Engineer: The target is a TPR_REGION domain-containing protein from Caenorhabditis japonica: MTATITDDIVATVLESIEDRKYDDEKEKSIMIKDEANQFFKDQVYDVAIELYSVAIEIHPTAMLYGNRAQANLKRELYGSALDDADNAIAIDPSYVKGFYRRATANMALGRFKKALADYQ

The starting antibody Fv, numbered sequentially along each chain, is: VH: EVQLVESGGGLVQPGGSLRLSCAASGFILKYGYLHWVRQAPGKGLEWVASILGRTDSTSYADSVKGRFTISADTSKNTAYLQMNSLRAEDTAVYYCARFPPDATVVRRRKEYEDYWGQGTLVTVSS VL: DIQMTQSPSSLSASVGDRVTITCRASQSIGSYLAWYQQKPGKAPKLLIYSASNLASGVPSRFSGSRSGTDFTLTISSLQPEDFATYYCQQRRKGSYTRTFGQGTKVEIK

Predicted starting complex, target first:
């Protein structure tokens, strides 16, 4: 059995969080999101995507889907980014970044009319 | 595949110093942690020291505190054990080891493995 | 430091016997305990991780359990290849320490 480097890093981060004190699952999700954001800043997008996915599984928010959409855009995974942006908007229709990221994904897919609609 | 290769063992006099190296491959030390474990001839396994590469956080067994220093060069993916004020009881085979985190939902590992180097012998003798 | 008190330090047993080895942690480590087997002149072999999970290729006669800070390795029917020294190791999460028990030598009776 062999683990990928991405999976190894994700497991190490999650282990470090398990020993921290938190009041509820929302706090755990936020701690994971904060770690994912650091990997995003370091341009380690595969790890960021996986950590955002774990955080979403615990407590989904518009921000988490929006952040994963942005990481998917950086990886040129435009279909996944579109799905994430749709989910972000569905959770919070006032989440402006969700529309921007959906528009960006649609632009990359050649869907210019759909992208323009999101820009307003 | 993870591989760990120790080097730097040898014969040293009491009070002397020695630096061990552990060259790692198959994982990124910057984002992981790594351990030194020793076994004196005919004796049990003894954890010596640990480091988390991302934060340079370290821990030491009481038997070596103040005398040994673990460090990492993440650009070379290599850990070190600086051993000072060596004593006869420090005579052992020294292993570097990696105990990966248990499987999680995200990890989906089918089988768990730990990783040990081949060991390097340190002999502290007059 | 987390101390692991392993008992007994040695035991004699016959093939077919049920063997039980215990470890007590000096503080809570959750379920994060490993069991190793070591034969003379050989590297340690992982048997159990996370208190009760069998490592790859380990026979089902080996099992592990936890009650609070007490941990047990059981060999349900001892085989000739099981005569070895056994160690527990704590792997408490968030800690960088990985202390071992003193070992239990299992000898042929």
């Amino acid at each position: 059995m062999t683990a990928t480097i991405t999976d190894d890093i994700v497991a190490t981060v999650l282990e470090s969080i398990e020993d921290r004190k938190y009041d509820d699952e929302k706090e755990k999700s936020i701690m994971i999101k904060d770690e994912a954001n650091q990997f995003f800043k370091d341009q380690v997008y595969d790890v960021a995507i996986e950590l955002y996915s774990v955080a979403i599984e615990i407590h989904p928010t518009a921000m988490l889907y929006g952040n994963r959409a942005q990481a998917n855009l950086k990886r040129e995974l435009y279909g996944s980014a579109l799905d994430d942006a749709d989910n972000a908007i569905a959770i919070d229709p006032s989440y402006v970044k969700g529309f921007y990221r959906r528009a960006t994904a649609n632009m990359a897919l050649g869907r210019f009319k759909k992208a323009l609609a999101d820009y307003q | 595949e993870v591989q760990l290769v120790e080097s730097g063992g040898g014969l040293v006099q009491p009070g002397g110093s020695l630096r061990l190296s552990c060259a790692a491959s198959g994982f990124i030390l910057k984002y992981g942690y790594l351990h030194w474990v020793r076994q004196a001839p005919g004796k049990g396994l003894e954890w010596v020291a640990s480091i988390l590469g991302r934060t340079d956080s370290t821990s030491y067994a009481d038997s070596v505190k103040g005398r040994f220093t673990i460090s990492a060069d993440t650009s070379k993916n290599t850990a070190y054990l600086q051993m000072n004020s060596l004593r006869a009881e420090d005579t052992a085979v020294y292993y570097c080891a990696r105990f990966p985190p248990d499987a999680t939902v995200v990890r989906r590992r089918k089988e768990y493995e730990d990783y040990w180097g081949q060991g390097t012998l340190v002999t502290v003798s007059s | 430091d987390i101390q692991m008190t392993q008992s007994p330090s040695s035991l004699s047993a016959s093939v077919g016997d049920r063997v039980t080895i215990t470890c007590r942690a000096s503080q809570s480590i959750g379920s994060y305990l490993a069991w190793y087997q070591q034969k003379p002149g050989k590297a340690p072999k992982l048997l159990i991780y996370s208190a009760s999970n069998l490592a790859s290729g380990v026979p089902s006669r080996f099992s592990g359990s936890r009650s609070g800070t007490d941990f047990t390795l059981t060999i349900s029917s001892l085989q000739p290849e099981d005569f070895a020294t056994y160690y527990c190791q704590q792997r408490r999460k968030g800690s960088y320490t990985r202390t071992f028990g003193q070992g239990t030598k299992v000898e042929i009776k």

Analyst: Every structure and binding outcome here is a prediction, with no measured affinity behind it.

Engineer: What does arginine in place of heavy Tyr112, in CDR-H3, do?

Analyst: It underperforms the start in silico and is dropped. The tyrosine has no lasting target contact, yet the mutant cannot be placed reliably, so the contacts leave this unexplained.

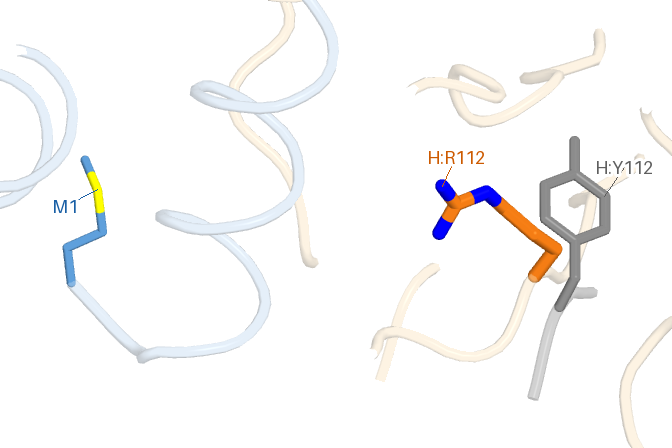
Arginine (orange) in place of heavy Tyr112 (gray), with target Met1 (blue). Each close-up shows one of several predicted models, with close polar atoms joined by dashes; the text follows the consensus of the predictions, so the two can differ.

Engineer: How about lysine in place of heavy Thr55, histidine in place of heavy Asp102 and arginine in place of heavy Lys110?

Analyst: This step outperforms the start in silico and becomes the working design. None of the old residues holds the target steadily. Now heavy Lys55 in CDR-H2 forms a salt bridge with target Glu35, and heavy His102 in CDR-H3 hydrogen-bonds to target Glu15, while heavy Arg110 stays unengaged. Less negative charge plausibly suits this acidic surface, but the pose also shifts, and no mutation can be credited alone.

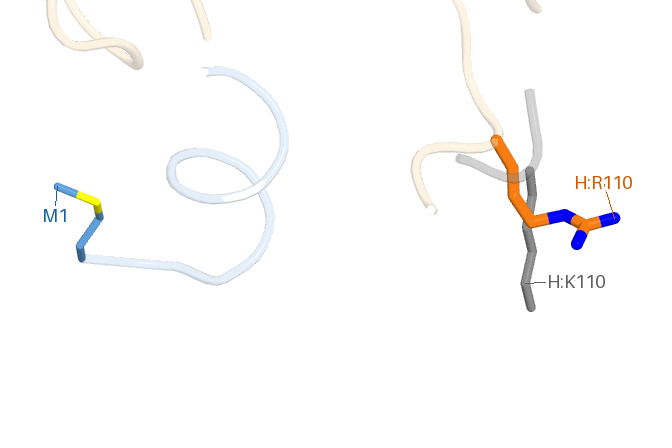
Arginine in place of heavy Lys110, with target Met1.

Engineer: And isoleucine in place of heavy Arg54, phenylalanine in place of heavy Arg98 and tyrosine in place of heavy Pro101?

Analyst: Together they underperform badly in silico and are discarded. The arginines pair with target Glu35 and Asp8 respectively, and the proline rests against target Ala11. The mutant has no dependable pose, perhaps because hydrophobic side chains cannot replace that charge pairing.

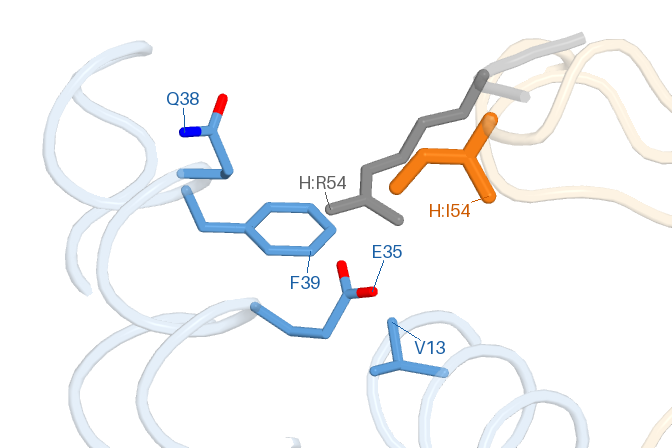
Isoleucine in place of heavy Arg54, overlaid on the earlier pose, with target Val13, Glu35, Gln38 and Phe39.

Engineer: What about histidine in place of heavy Arg108, in CDR-H3?

Analyst: In silico it outperforms the working design and is kept. Histidine still lies against target Asp7 but gives up arginine's salt bridges to target Asp7 and Glu50. The contacts don't explain the gain.

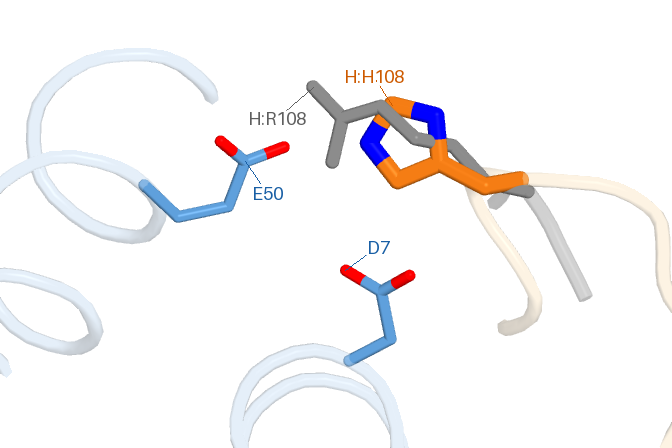
Histidine in place of heavy Arg108, with target Asp7 and Glu50.

Engineer: Take valine in place of heavy Tyr31, threonine in place of heavy Tyr112 and tryptophan in place of light Gly94.

Analyst: That set underperforms by a wide margin in silico, so the working design stands. Heavy Tyr31 covers target Ile9, Phe39 and Val44, heavy Tyr112 grazes target Asp8, and light Gly94 makes a backbone hydrogen bond to target Asp19. The mutant's placement is uncertain; lost hydrophobic cover or crowding by tryptophan could contribute.

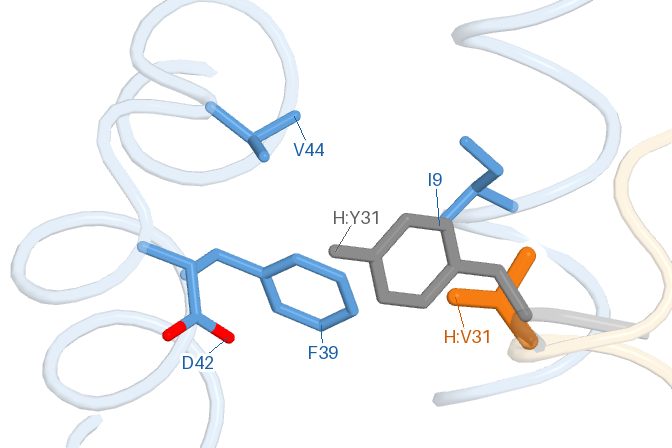
Valine in place of heavy Tyr31, with target Ile9, Phe39, Asp42 and Val44.

Engineer: What follows from phenylalanine in place of heavy Tyr33, leucine in place of heavy Arg54 and arginine in place of light Tyr96?

Analyst: The combination underperforms in silico and is set aside. Phenylalanine keeps the contact with target Thr12, and light Arg96 trades packing against target Glu15 for a salt bridge to target Asp19. Leucine, however, loses heavy Arg54's bridge to target Glu35 and contact with target Phe39, which may outweigh the gains.

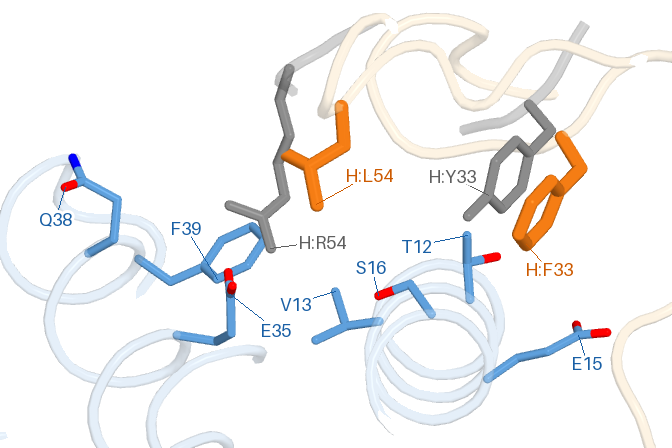
Leucine in place of heavy Arg54 and phenylalanine in place of heavy Tyr33, with target residues including Thr12, Glu15, Glu35 and Phe39.

Engineer: And phenylalanine in place of heavy Arg110, tyrosine in place of light Arg91 and aspartate in place of light Tyr96?

Analyst: In silico this step underperforms severely, and nothing carries forward. In the working design, heavy Arg110 now pairs with target Asp8, light Arg91 with target Asp19, and light Tyr96 touches target Glu15. No convincing pose emerges, plausibly because positive charges disappear and an acid arrives among acids.

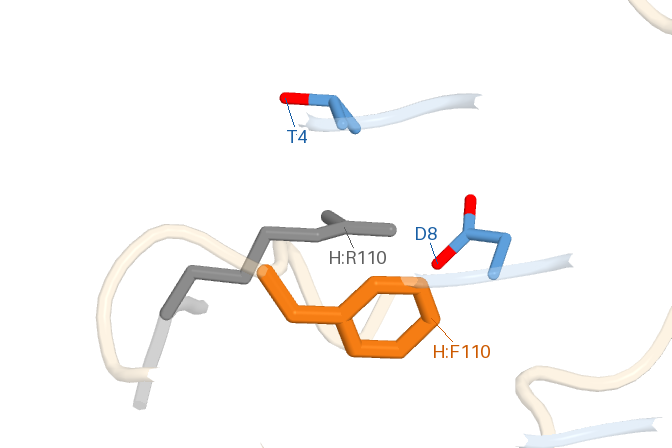
Phenylalanine in place of heavy Arg110, overlaid on the earlier pose, with target Thr4 and Asp8.

Engineer: How does lysine in place of light Arg91, in CDR-L3, fare?

Analyst: It comes out about level in silico, so arginine stays. Lysine preserves the salt bridge to target Asp19 and also touches target Glu15, suggesting either positive side chain serves.

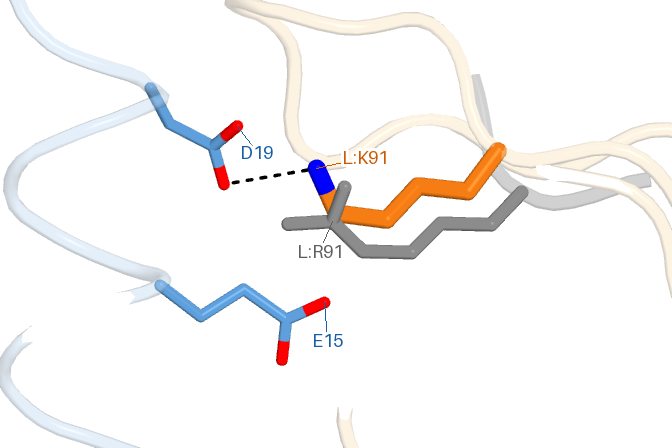
Lysine in place of light Arg91, with target Glu15 and Asp19.

Engineer: What about aspartate in place of heavy Ile28, serine in place of heavy Arg110 and tyrosine in place of light Arg91?

Analyst: The variant greatly underperforms in silico and is dropped. The isoleucine only brushes target Met1, whereas the arginines bridge to target Asp8 and Asp19. Again their removal accompanies an unreliable pose, which suggests they matter without isolating either.

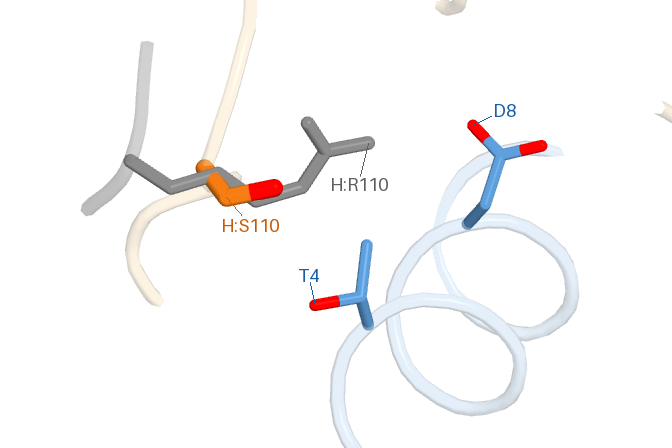
Serine in place of heavy Arg110, with target Thr4 and Asp8.

Engineer: And phenylalanine in place of heavy Gly32, in CDR-H1?

Analyst: It outperforms by a wide margin in silico and joins the working design. Glycine scarcely reaches target Thr12, while the ring packs against target Asp8 and Ile9, and heavy Arg98 regains its salt bridge to target Asp8. The ring probably fills unused space beside that helix.

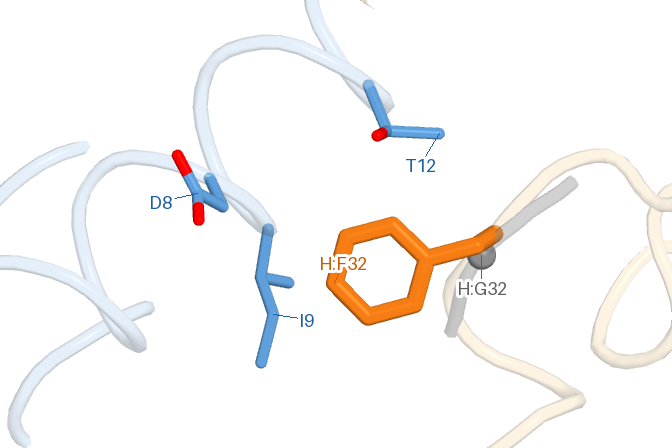
Phenylalanine in place of heavy Gly32, with target Asp8, Ile9 and Thr12.

Engineer: What does serine in place of heavy Pro101 do?

Analyst: The mutation underperforms in silico, so proline remains. Serine keeps the contact with target Ala11 and adds a hydrogen bond to target Glu15, but heavy Thr104 and Val105 lose hold of target Glu18. Proline's rigidity may shape CDR-H3 for those neighbours.

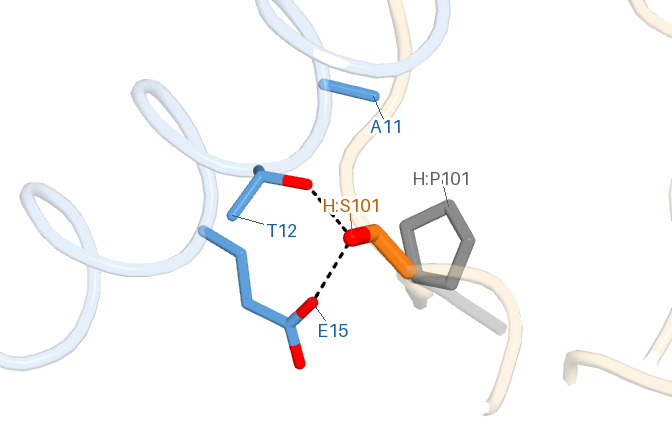
Serine in place of heavy Pro101, with target Ala11, Thr12 and Glu15.

Engineer: How about valine in place of heavy Tyr33?

Analyst: Valine underperforms in silico and is not kept. Tyrosine sits against target Thr12, whereas valine makes no stable contact, probably lacking the reach. Light Tyr96 also loses touch with target Asp19.

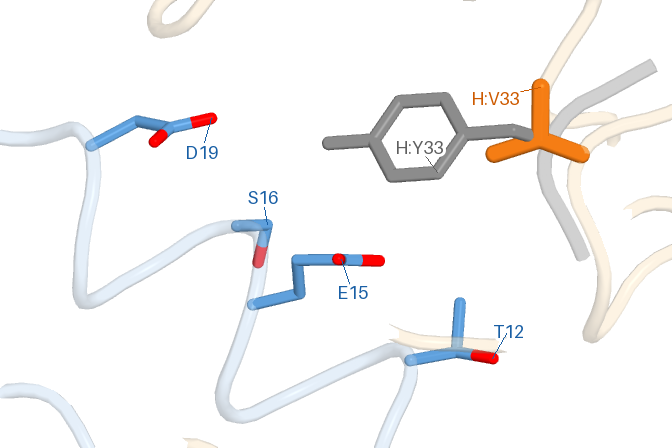
Valine in place of heavy Tyr33, with target Thr12, Glu15, Ser16 and Asp19.

Engineer: And leucine in place of heavy Val105, in CDR-H3?

Analyst: In silico it roughly ties, and valine stays. Both nestle against target Ala11, Leu14, Glu15 and Glu18, and gains and losses elsewhere appear to cancel.

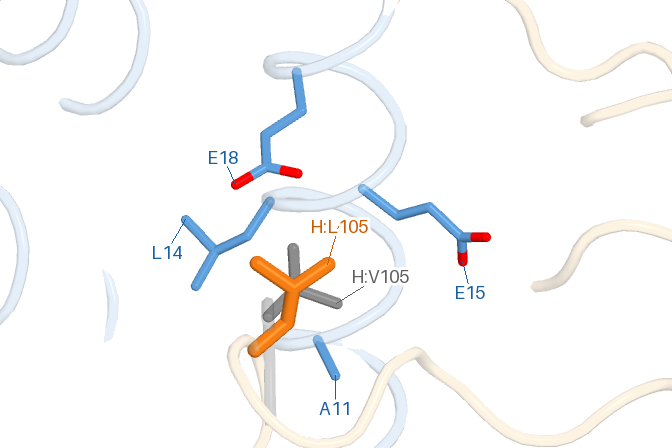
Leucine in place of heavy Val105, with target Ala11, Leu14, Glu15 and Glu18.

Engineer: What happens with threonine in place of heavy Arg107, in the same loop?

Analyst: It underperforms the working design in silico and is discarded. Arginine lies against target Leu14 and Val54 while pairing with target Glu50 and Glu57. Threonine holds none of them, presumably because it is short and uncharged.

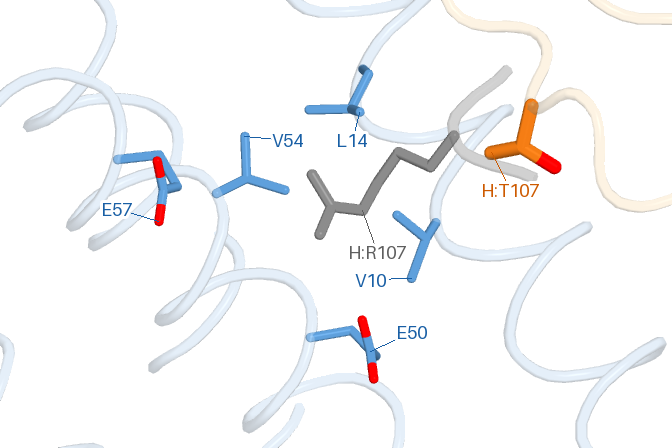
Threonine in place of heavy Arg107, with target Val10, Leu14, Glu50, Val54 and Glu57.

Engineer: Which design is best overall?

Analyst: The one carrying heavy Phe32, Lys55, His102, His108 and Arg110, which far outperforms the start in silico and has a confidently predicted interface: VH: EVQLVESGGGLVQPGGSLRLSCAASGFILKYFYLHWVRQAPGKGLEWVASILGRKDSTSYADSVKGRFTISADTSKNTAYLQMNSLRAEDTAVYYCARFPPHATVVRHRREYEDYWGQGTLVTVSS VL: DIQMTQSPSSLSASVGDRVTITCRASQSIGSYLAWYQQKPGKAPKLLIYSASNLASGVPSRFSGSRSGTDFTLTISSLQPEDFATYYCQQRRKGSYTRTFGQGTKVEIK

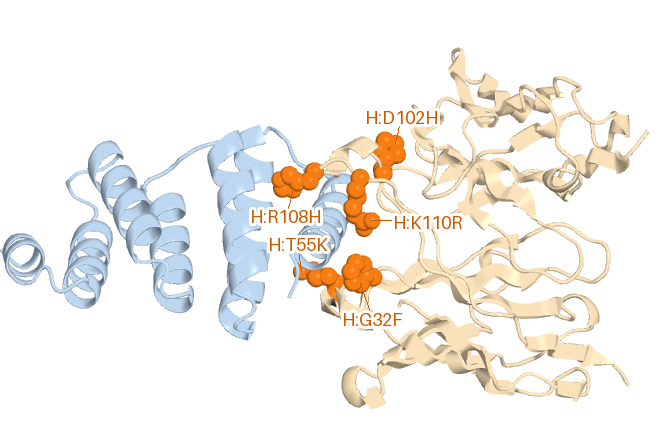
The final complex, with the target pale blue, the binder pale orange and side chains differing from the start as orange spheres.

Engineer: What does this target want from a binder?

Analyst: The predictions favor positive side chains facing its acids: heavy Arg54 and Lys55 at target Glu35, heavy Arg98 and Arg110 at target Asp8, heavy Arg107 at target Glu50 and Glu57, and arginine or lysine at light position 91 near target Asp19. They also favor aromatic rings at heavy positions 31 to 33, over target Ile9, Thr12 and Phe39, with heavy Phe32 the clearest single gain. In the heavy CDR-H3, they prefer proline at 101 and histidine over arginine at 108, and accept valine or leucine at 105.

They argue against shortening heavy Tyr33 or Arg107 and, though only from combined mutations, against removing several salt-bridging arginines or adding acids. Positive charge alone is not enough, as arginine at heavy positions 108 and 112 suggests; its predicted value depends on where it sits.